# Mutations in a nanobody directed at a DUF7007 domain-containing protein

Target, a DUF7007 domain-containing protein from Bacillota (possibly one domain of it): MYQQPEQSPWGKVQTCDVLCPGVFLVSTASHGGTMVAKDMAAVLSPAAIKCGFRHSGFLCFEEDTQEDVALRELLDKKLLAVPDRIKDKAAFEENINKSLREHNPDYWRVRQAGLEKTPARQTVPIHNAER

Starting nanobody (VHH): QVQLVESGGGVVQTGDSLMLSCTVSGHVSDKYAVGWFRQTPRKQREFVAAIWWGSGITIYGNSVKGRFTVSRDNAKNMVYLRMNSLKPEDTAVYFCAVLRLRPFMPNLADGVKYWGQGTQVTVSS

Co-folded model of the target and the binder:
């Protein structure tokens, strides 16, 4: 479906793992990051897109300071789940959130503002309907 | 530069508990984790457990899930591996490692930057 990248902003791709369709975790001799195919990049929020950079038709997130933006987006959109081998899933997500506050504060502020404007929704069905 | 020194290995009986320690000398960035791998003579190094240096989040290998616990003491720059309900299959050389932890990737050893020298654990029948 999506073609895997052979080159990256960090050099020739040595390893490439598919995180989900159109999202590639890549490493090179010296560095790495997350590369998002053009069609999948359109799914990401505008604030997330601003945190990355474009290279050869991919939206790229550098592994040290930008990659957690991509992870936060995928988790929020239910395109990815925290794997069962993570003992404390809530703490894993908070580690991502801590990284975002530190390295991508504009993204974090926009995300949080968007959550504040979205009213809480009741789940359907509601179990205790008799109340 | 980071140096890793393991201790606490030894010979124990099936069902026993044992605690390994790793002294971490040098600076470890919050983006890295300190963890444990193990190796038997005929096999590749197997991921055992790790903890992110900044957040304290833990991750475990499938073969040790529920039996082993990784923890750290920030004041002493130490990481521990508590091993409960030990089995002969746990016999191995245990290595401390500093790694970039990518829990969505299948091979965690690819992220290792520094290895310790190893400590032997032997579990008798």

The site on the target combined an acidic patch (Glu63, Asp64, Glu67), a hydrophobic patch (Leu19, Leu71, Leu80, Pro83), a loop (Arg85 to Lys87) and a helix (Ala91, Phe92, Asn95). Of the nanobody's three binding loops, CDR1 met the acidic patch, CDR2 lay against the loop and helix, and CDR3 reached all four regions. Residues are numbered sequentially along each chain, without an antibody numbering scheme.

All structures and binding outcomes were computed, and none was tested experimentally.

## Lys31Asn

Lys31Asn, in CDR1, was predicted to be neutral, and the starting design remained the running best. Asparagine kept the hydrogen bond to the backbone of target Asp64 but no longer packed against that residue. The pose shifted, and binder Met105 gained contacts with target Asp17 and Val18, perhaps offsetting the loss.

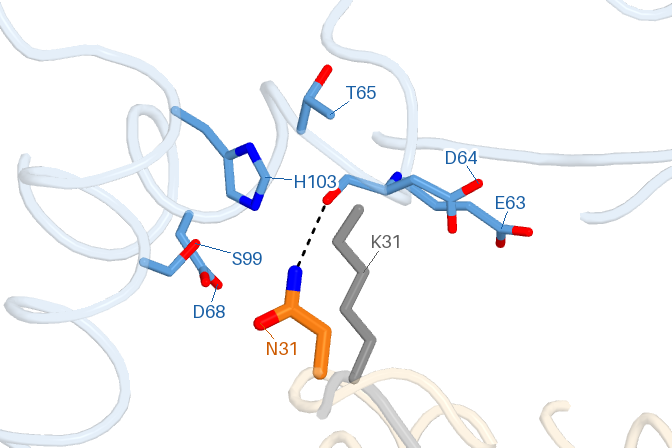
Lys31Asn, with the old side chain in gray, the new one in orange and target residues, including Glu63, Asp64 and Asp68, in blue. Throughout, dashed lines are the polar contacts of just the one model drawn; some don't hold up in repeat predictions, and the text doesn't count them.

## Ile59Thr and Met105Arg

A design combining Ile59Thr in CDR2 with Met105Arg in CDR3 was predicted to bind more tightly and became the running best. Met105 had made a backbone hydrogen bond to target Arg85. Arginine instead lay against target Asp17, formed a salt bridge with it and hydrogen-bonded to target Ser27. Thr59 exchanged packing against target Arg85 and Ile86 for a hydrogen bond to the Arg85 backbone. The new charge pair plausibly helped, although the two mutations were not separated.

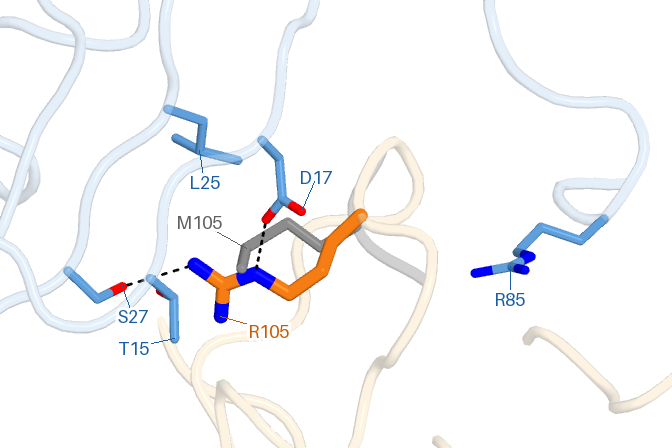
Met105Arg with target Asp17, Ser27 and Arg85.

## Pro103Glu and Leu108Phe

For Pro103Glu with Leu108Phe, both in CDR3, the predicted effect was negative, and neither was kept. Glu103 added a salt bridge to target Arg85 but lost proline's packing there, and Phe108 only grazed the same arginine, against which leucine had rested. Binder Trp52 and Ile57 also lost contact with target Phe92. The lost packing may have outweighed the added charge pair.

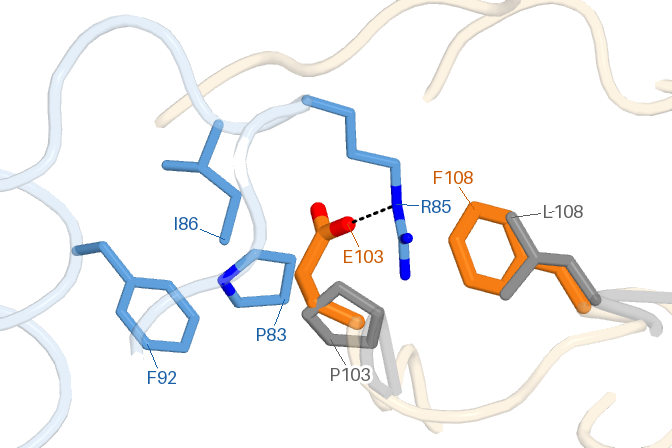
Pro103Glu and Leu108Phe with target Arg85, Ile86 and Phe92.

## Ile57Trp and Asp110Leu

Ile57Trp in CDR2 and Asp110Leu in CDR3 made the design less likely to bind than the running best, by the model. Leu110 packed against target Thr15, which aspartate had only brushed. Trp57 kept isoleucine's contact with target Ala91 but lost Phe92, so the larger side chain engaged less of the helix.

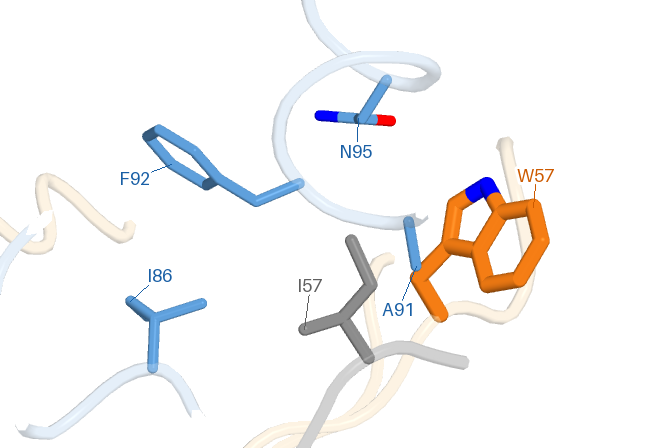
Ile57Trp with target Ala91, Phe92 and Asn95.

## Ile57Trp alone

Applied alone to the running best, Ile57Trp was predicted to be deleterious and was dropped. This time tryptophan reached target Ile86 as well as Ala91 and Phe92. However, binder Trp52 lost its own contact with Ile86, and binder Lys31 lost polar contacts with target Asp68 and Ser99. The bulky ring appeared to fit at the expense of other contacts.

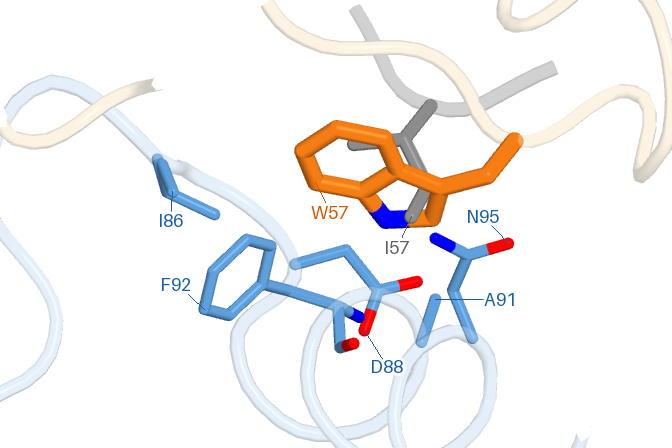
Ile57Trp with target Ile86, Ala91 and Phe92.

## Ile57Thr and Pro103Gln

With Ile57Thr and Pro103Gln, the nanobody was predicted to bind more weakly, and the running best stood. Thr57 gave up target Ala91 and Phe92 and made only marginal contact with Asn95. Gln103 added a hydrogen bond to target Arg85 but stopped packing against Arg85 and Ile86. Both mutations placed polar groups on a largely nonpolar surface, a possible reason for the decline.

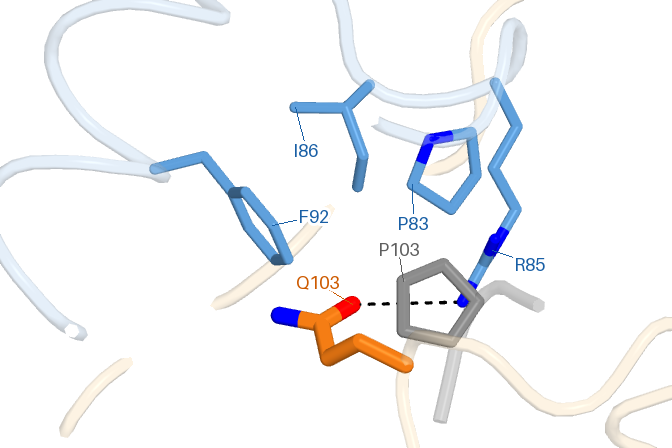
Pro103Gln with target Arg85, Ile86 and Phe92.

## Arg105Asn

The predicted effect of Arg105Asn in CDR3 was negative, so arginine was retained. Asparagine still packed against target Asp17, but a hydrogen bond replaced the salt bridge, and the bond to target Ser27 disappeared. This single mutation suggested that arginine's charge, its reach or both suited these target strands.

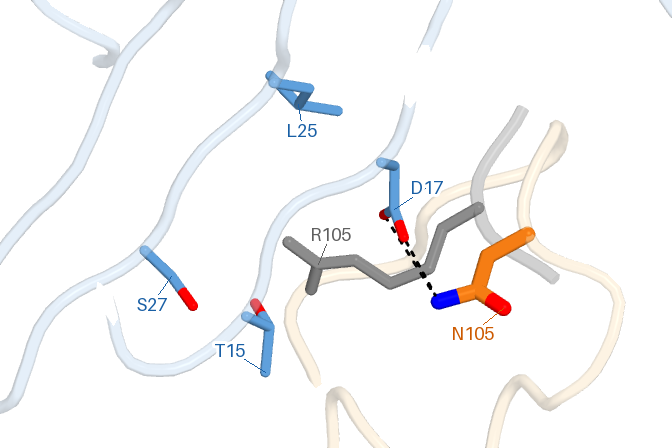
Arg105Asn with target Thr15, Asp17 and Ser27.

## Phe104Leu

Phe104Leu in CDR3 was predicted to be strongly deleterious and was discarded. Phenylalanine had contacted target Leu19, Leu71, Leu80, Pro83 and Phe92, whereas leucine reached neither Leu71 nor Phe92. Binder Ser55 and Ile57 also lost packing against the target helix. Hydrophobicity alone seemed insufficient, probably because spanning this patch required a broad aromatic ring.

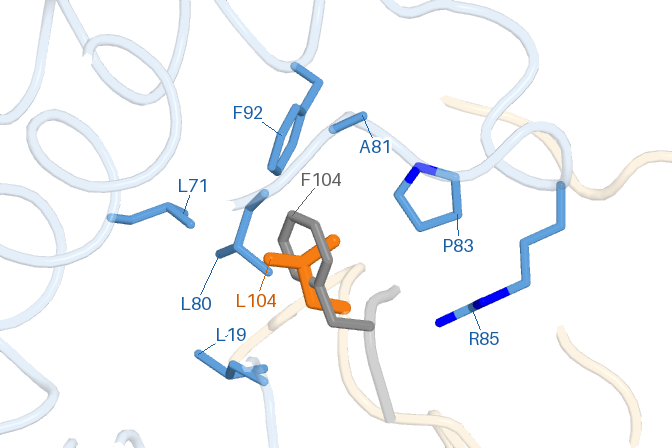
Phe104Leu with target Leu19, Leu71, Leu80, Pro83 and Phe92.

## Thr59Ile, Arg100Lys and Phe104Tyr

The reversion Thr59Ile, together with Arg100Lys and Phe104Tyr in CDR3, gave a design predicted to bind more tightly, which became the running best. Tyr104 lost target Phe92 but kept the hydrophobic patch and added a hydrogen bond to the backbone of target Ala81, something phenylalanine's ring cannot do. Ile59 traded threonine's hydrogen bond for renewed packing against target Arg85 and Ile86. Lys100 replaced a hydrogen bond to the backbone of target Glu63 with packing there and a salt bridge to Asp64. No single mutation could be credited.

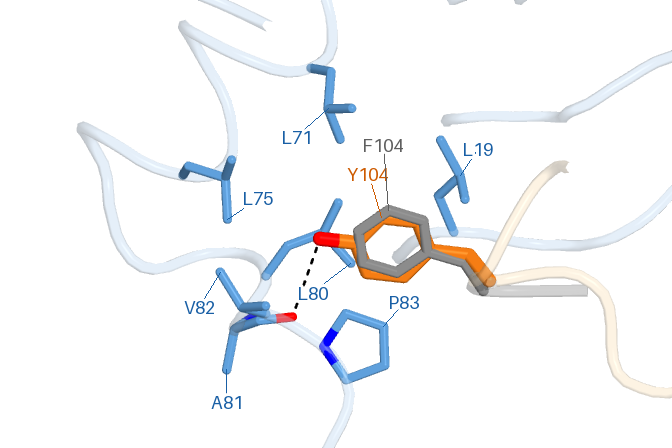
Phe104Tyr with target Leu19, Leu71, Leu80 and Ala81.

## Ile59Thr, Pro103Gly and Tyr104Phe

Ile59Thr, Pro103Gly and Tyr104Phe together left the design far less likely to bind, by the model, and were not kept. The nanobody could not be placed reliably, so its new contacts were unknown. Thr59 and Phe104 had coexisted in an earlier running best, which cast suspicion on Gly103 without isolating it. Glycine would remove the ring that had rested on target Ile86 and Phe92 and could loosen CDR3.

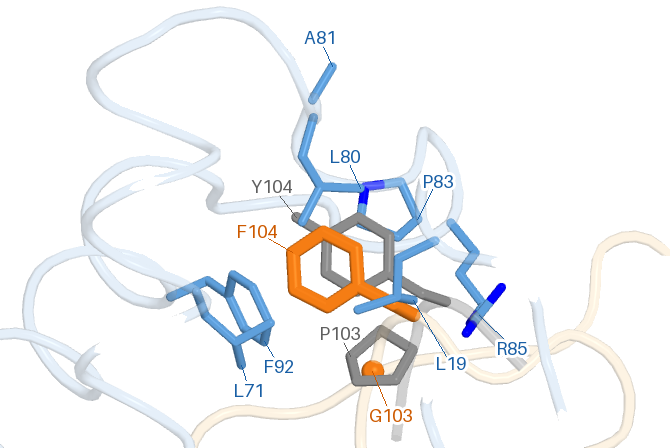
Tyr104Phe and Pro103Gly with target Leu71, Ala81, Arg85 and Phe92.

## Lys31Arg, Arg102Asn and Arg105His

The combination of Lys31Arg in CDR1 with Arg102Asn and Arg105His in CDR3 was predicted to bind more weakly than the running best. Arg102 had formed salt bridges with target Glu63 and Glu67 and hydrogen bonds with Ser27 and the backbones of Val26 and Gly33. Asparagine retained only the packing against target Leu25. His105 hydrogen-bonded to target Asp17 instead of Ser27, while Arg31 gained contacts with target Glu63 and Asp64. Loss of the Arg102 network was a likely, though unisolated, cause.

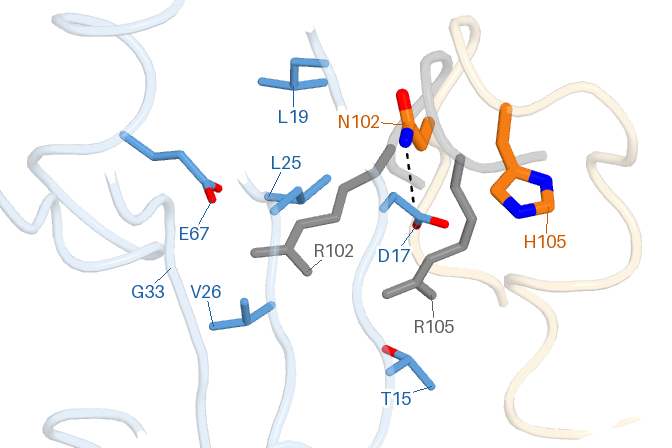
Arg102Asn and Arg105His with target Asp17, Leu25 and Glu67.

## Ala33Gly

Ala33Gly in CDR1 was predicted to be beneficial and was carried forward. Neither residue touched the target consistently, so direct contacts did not explain the gain. Elsewhere, binder Thr58 and Lys65 gained hydrogen bonds to the backbones of target Lys87 and Asp84, respectively, while bonds to target Asn95 and Gly33 were lost. The salt bridge from binder Lys100 moved from target Asp64 to Glu63. Glycine may have let the binding loops settle differently.

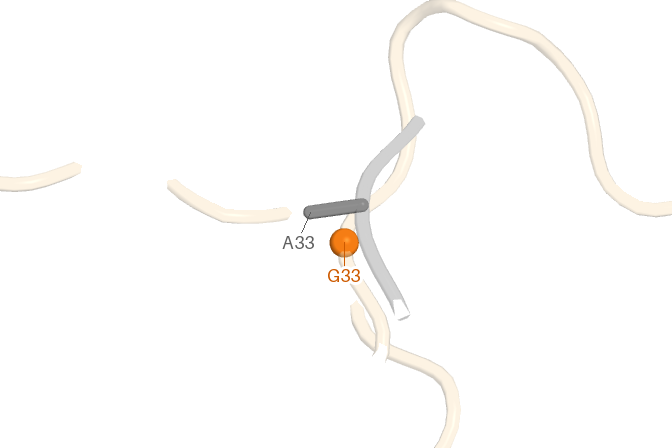
Ala33Gly, with no target residue near enough to be drawn.

## Ser55Asp and Arg102Lys

Ser55Asp in CDR2 with Arg102Lys in CDR3 was predicted to be neutral, leaving the running best unchanged. Asp55 packed against and hydrogen-bonded to target Asn95, which serine had scarcely reached. Lys102 lost the hydrogen bonds to target Val26 and Ser27 but preserved the salt bridges with Glu63 and Glu67. Positive charge may therefore have mattered most at position 102, although Asp55 could have masked a cost.

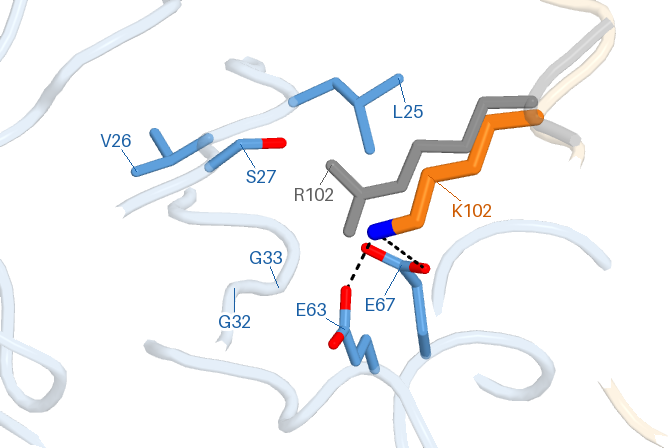
Arg102Lys with target Ser27, Glu63 and Glu67.

## Ile57Val and Ile59Lys

The predicted effect of Ile57Val with Ile59Lys, both in CDR2, was strongly negative, and both were rejected. Ile57 had rested on target Ala91 and Asn95, and Ile59 on target Arg85 and Ile86. The mutant yielded no dependable model of the complex for comparison. Valine may have been too short, or lysine may have been repelled by target Arg85 and Lys87.

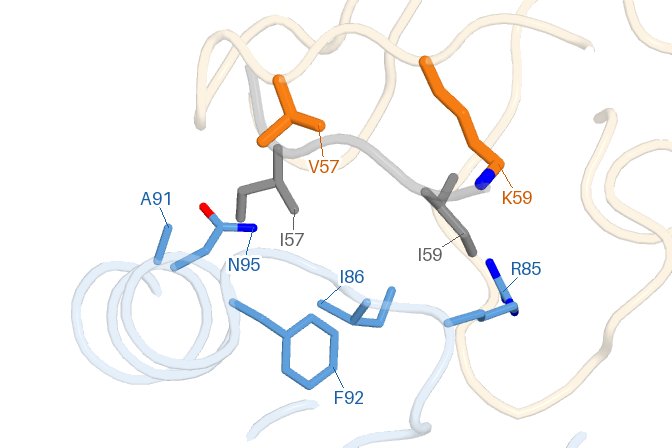
Ile57Val and Ile59Lys with target Arg85, Ile86, Ala91 and Asn95.

## Lys100Trp

The design carrying Lys100Trp in CDR3 was predicted to bind more weakly, so lysine stayed. Tryptophan preserved the packing against target Glu63 but could not form the salt bridge. No other contact changed, which pointed to a preference for positive charge beside the acidic patch.

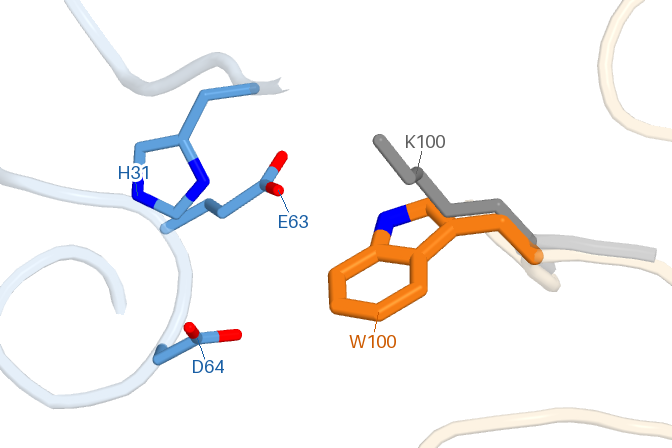
Lys100Trp with target His31, Glu63 and Asp64.

## Pro106Lys

Pro106Lys in CDR3 made the design more likely to bind, by the model, and entered the running best. Proline had packed against target Asp17, whereas Lys106 hydrogen-bonded to it through its backbone. Proline lacks a backbone NH, so the gain may have come from supplying that donor rather than from lysine's charge. Binder Lys100 also regained its salt bridge with target Asp64, although some contacts were lost, including that of binder Trp52 with target Ile86.

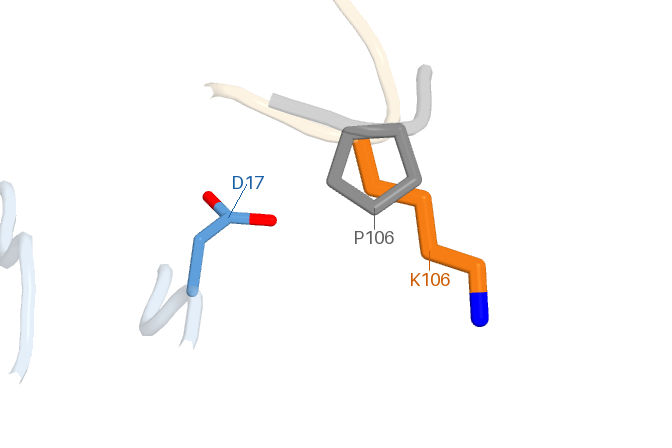
Pro106Lys with target Asp17.

## Ala33Gly, Arg100Lys, Phe104Tyr, Met105Arg and Pro106Lys combined

The overall best design differed from the start by these five mutations, position 59 having returned to isoleucine. It was predicted to bind far more tightly than the starting nanobody, and its interface was modelled with confidence.

Final sequence: QVQLVESGGGVVQTGDSLMLSCTVSGHVSDKYGVGWFRQTPRKQREFVAAIWWGSGITIYGNSVKGRFTVSRDNAKNMVYLRMNSLKPEDTAVYFCAVLKLRPYRKNLADGVKYWGQGTQVTVSS

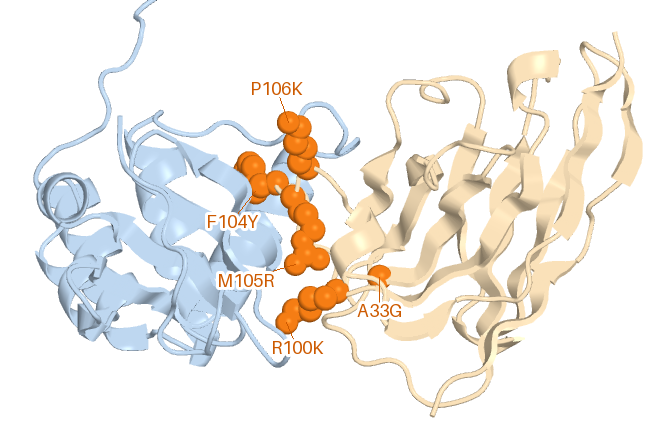
The final complex, with the target in pale blue, the binder in pale orange and the side chains that differ from the start as orange spheres.

## What the predictions favored

CDR3 carried most of the modelled interface. The predictions favored an aromatic ring at binder position 104 on the hydrophobic patch, where tyrosine could also bond to the target backbone. They favored positive side chains at positions 100 and 102, facing target Glu63, Asp64 and Glu67, and arginine at 105, near target Asp17 and Ser27. Position 106 appeared to benefit from a backbone hydrogen-bond donor. Every design that replaced binder Pro103 fared worse, though each carried other mutations.

In CDR2, the best design kept Trp52, Ile57 and Ile59 as nonpolar partners for the target loop and helix, while binder Thr58 and Tyr60 paired with that loop's backbone. Threonine at 59 had also been compatible with an improved design. Glycine was favored at CDR1 position 33, apparently indirectly.

The predictions argued against shrinking position 104 to leucine, enlarging 57 to tryptophan and removing the positive charge at 100 or 105. Less certainly, because the mutations came in combination, they disfavored a neutral residue at 102, smaller residues at 57 and lysine at 59. Added polar contacts at position 103 did not rescue designs that had lost packing around target Arg85, Ile86 and Phe92.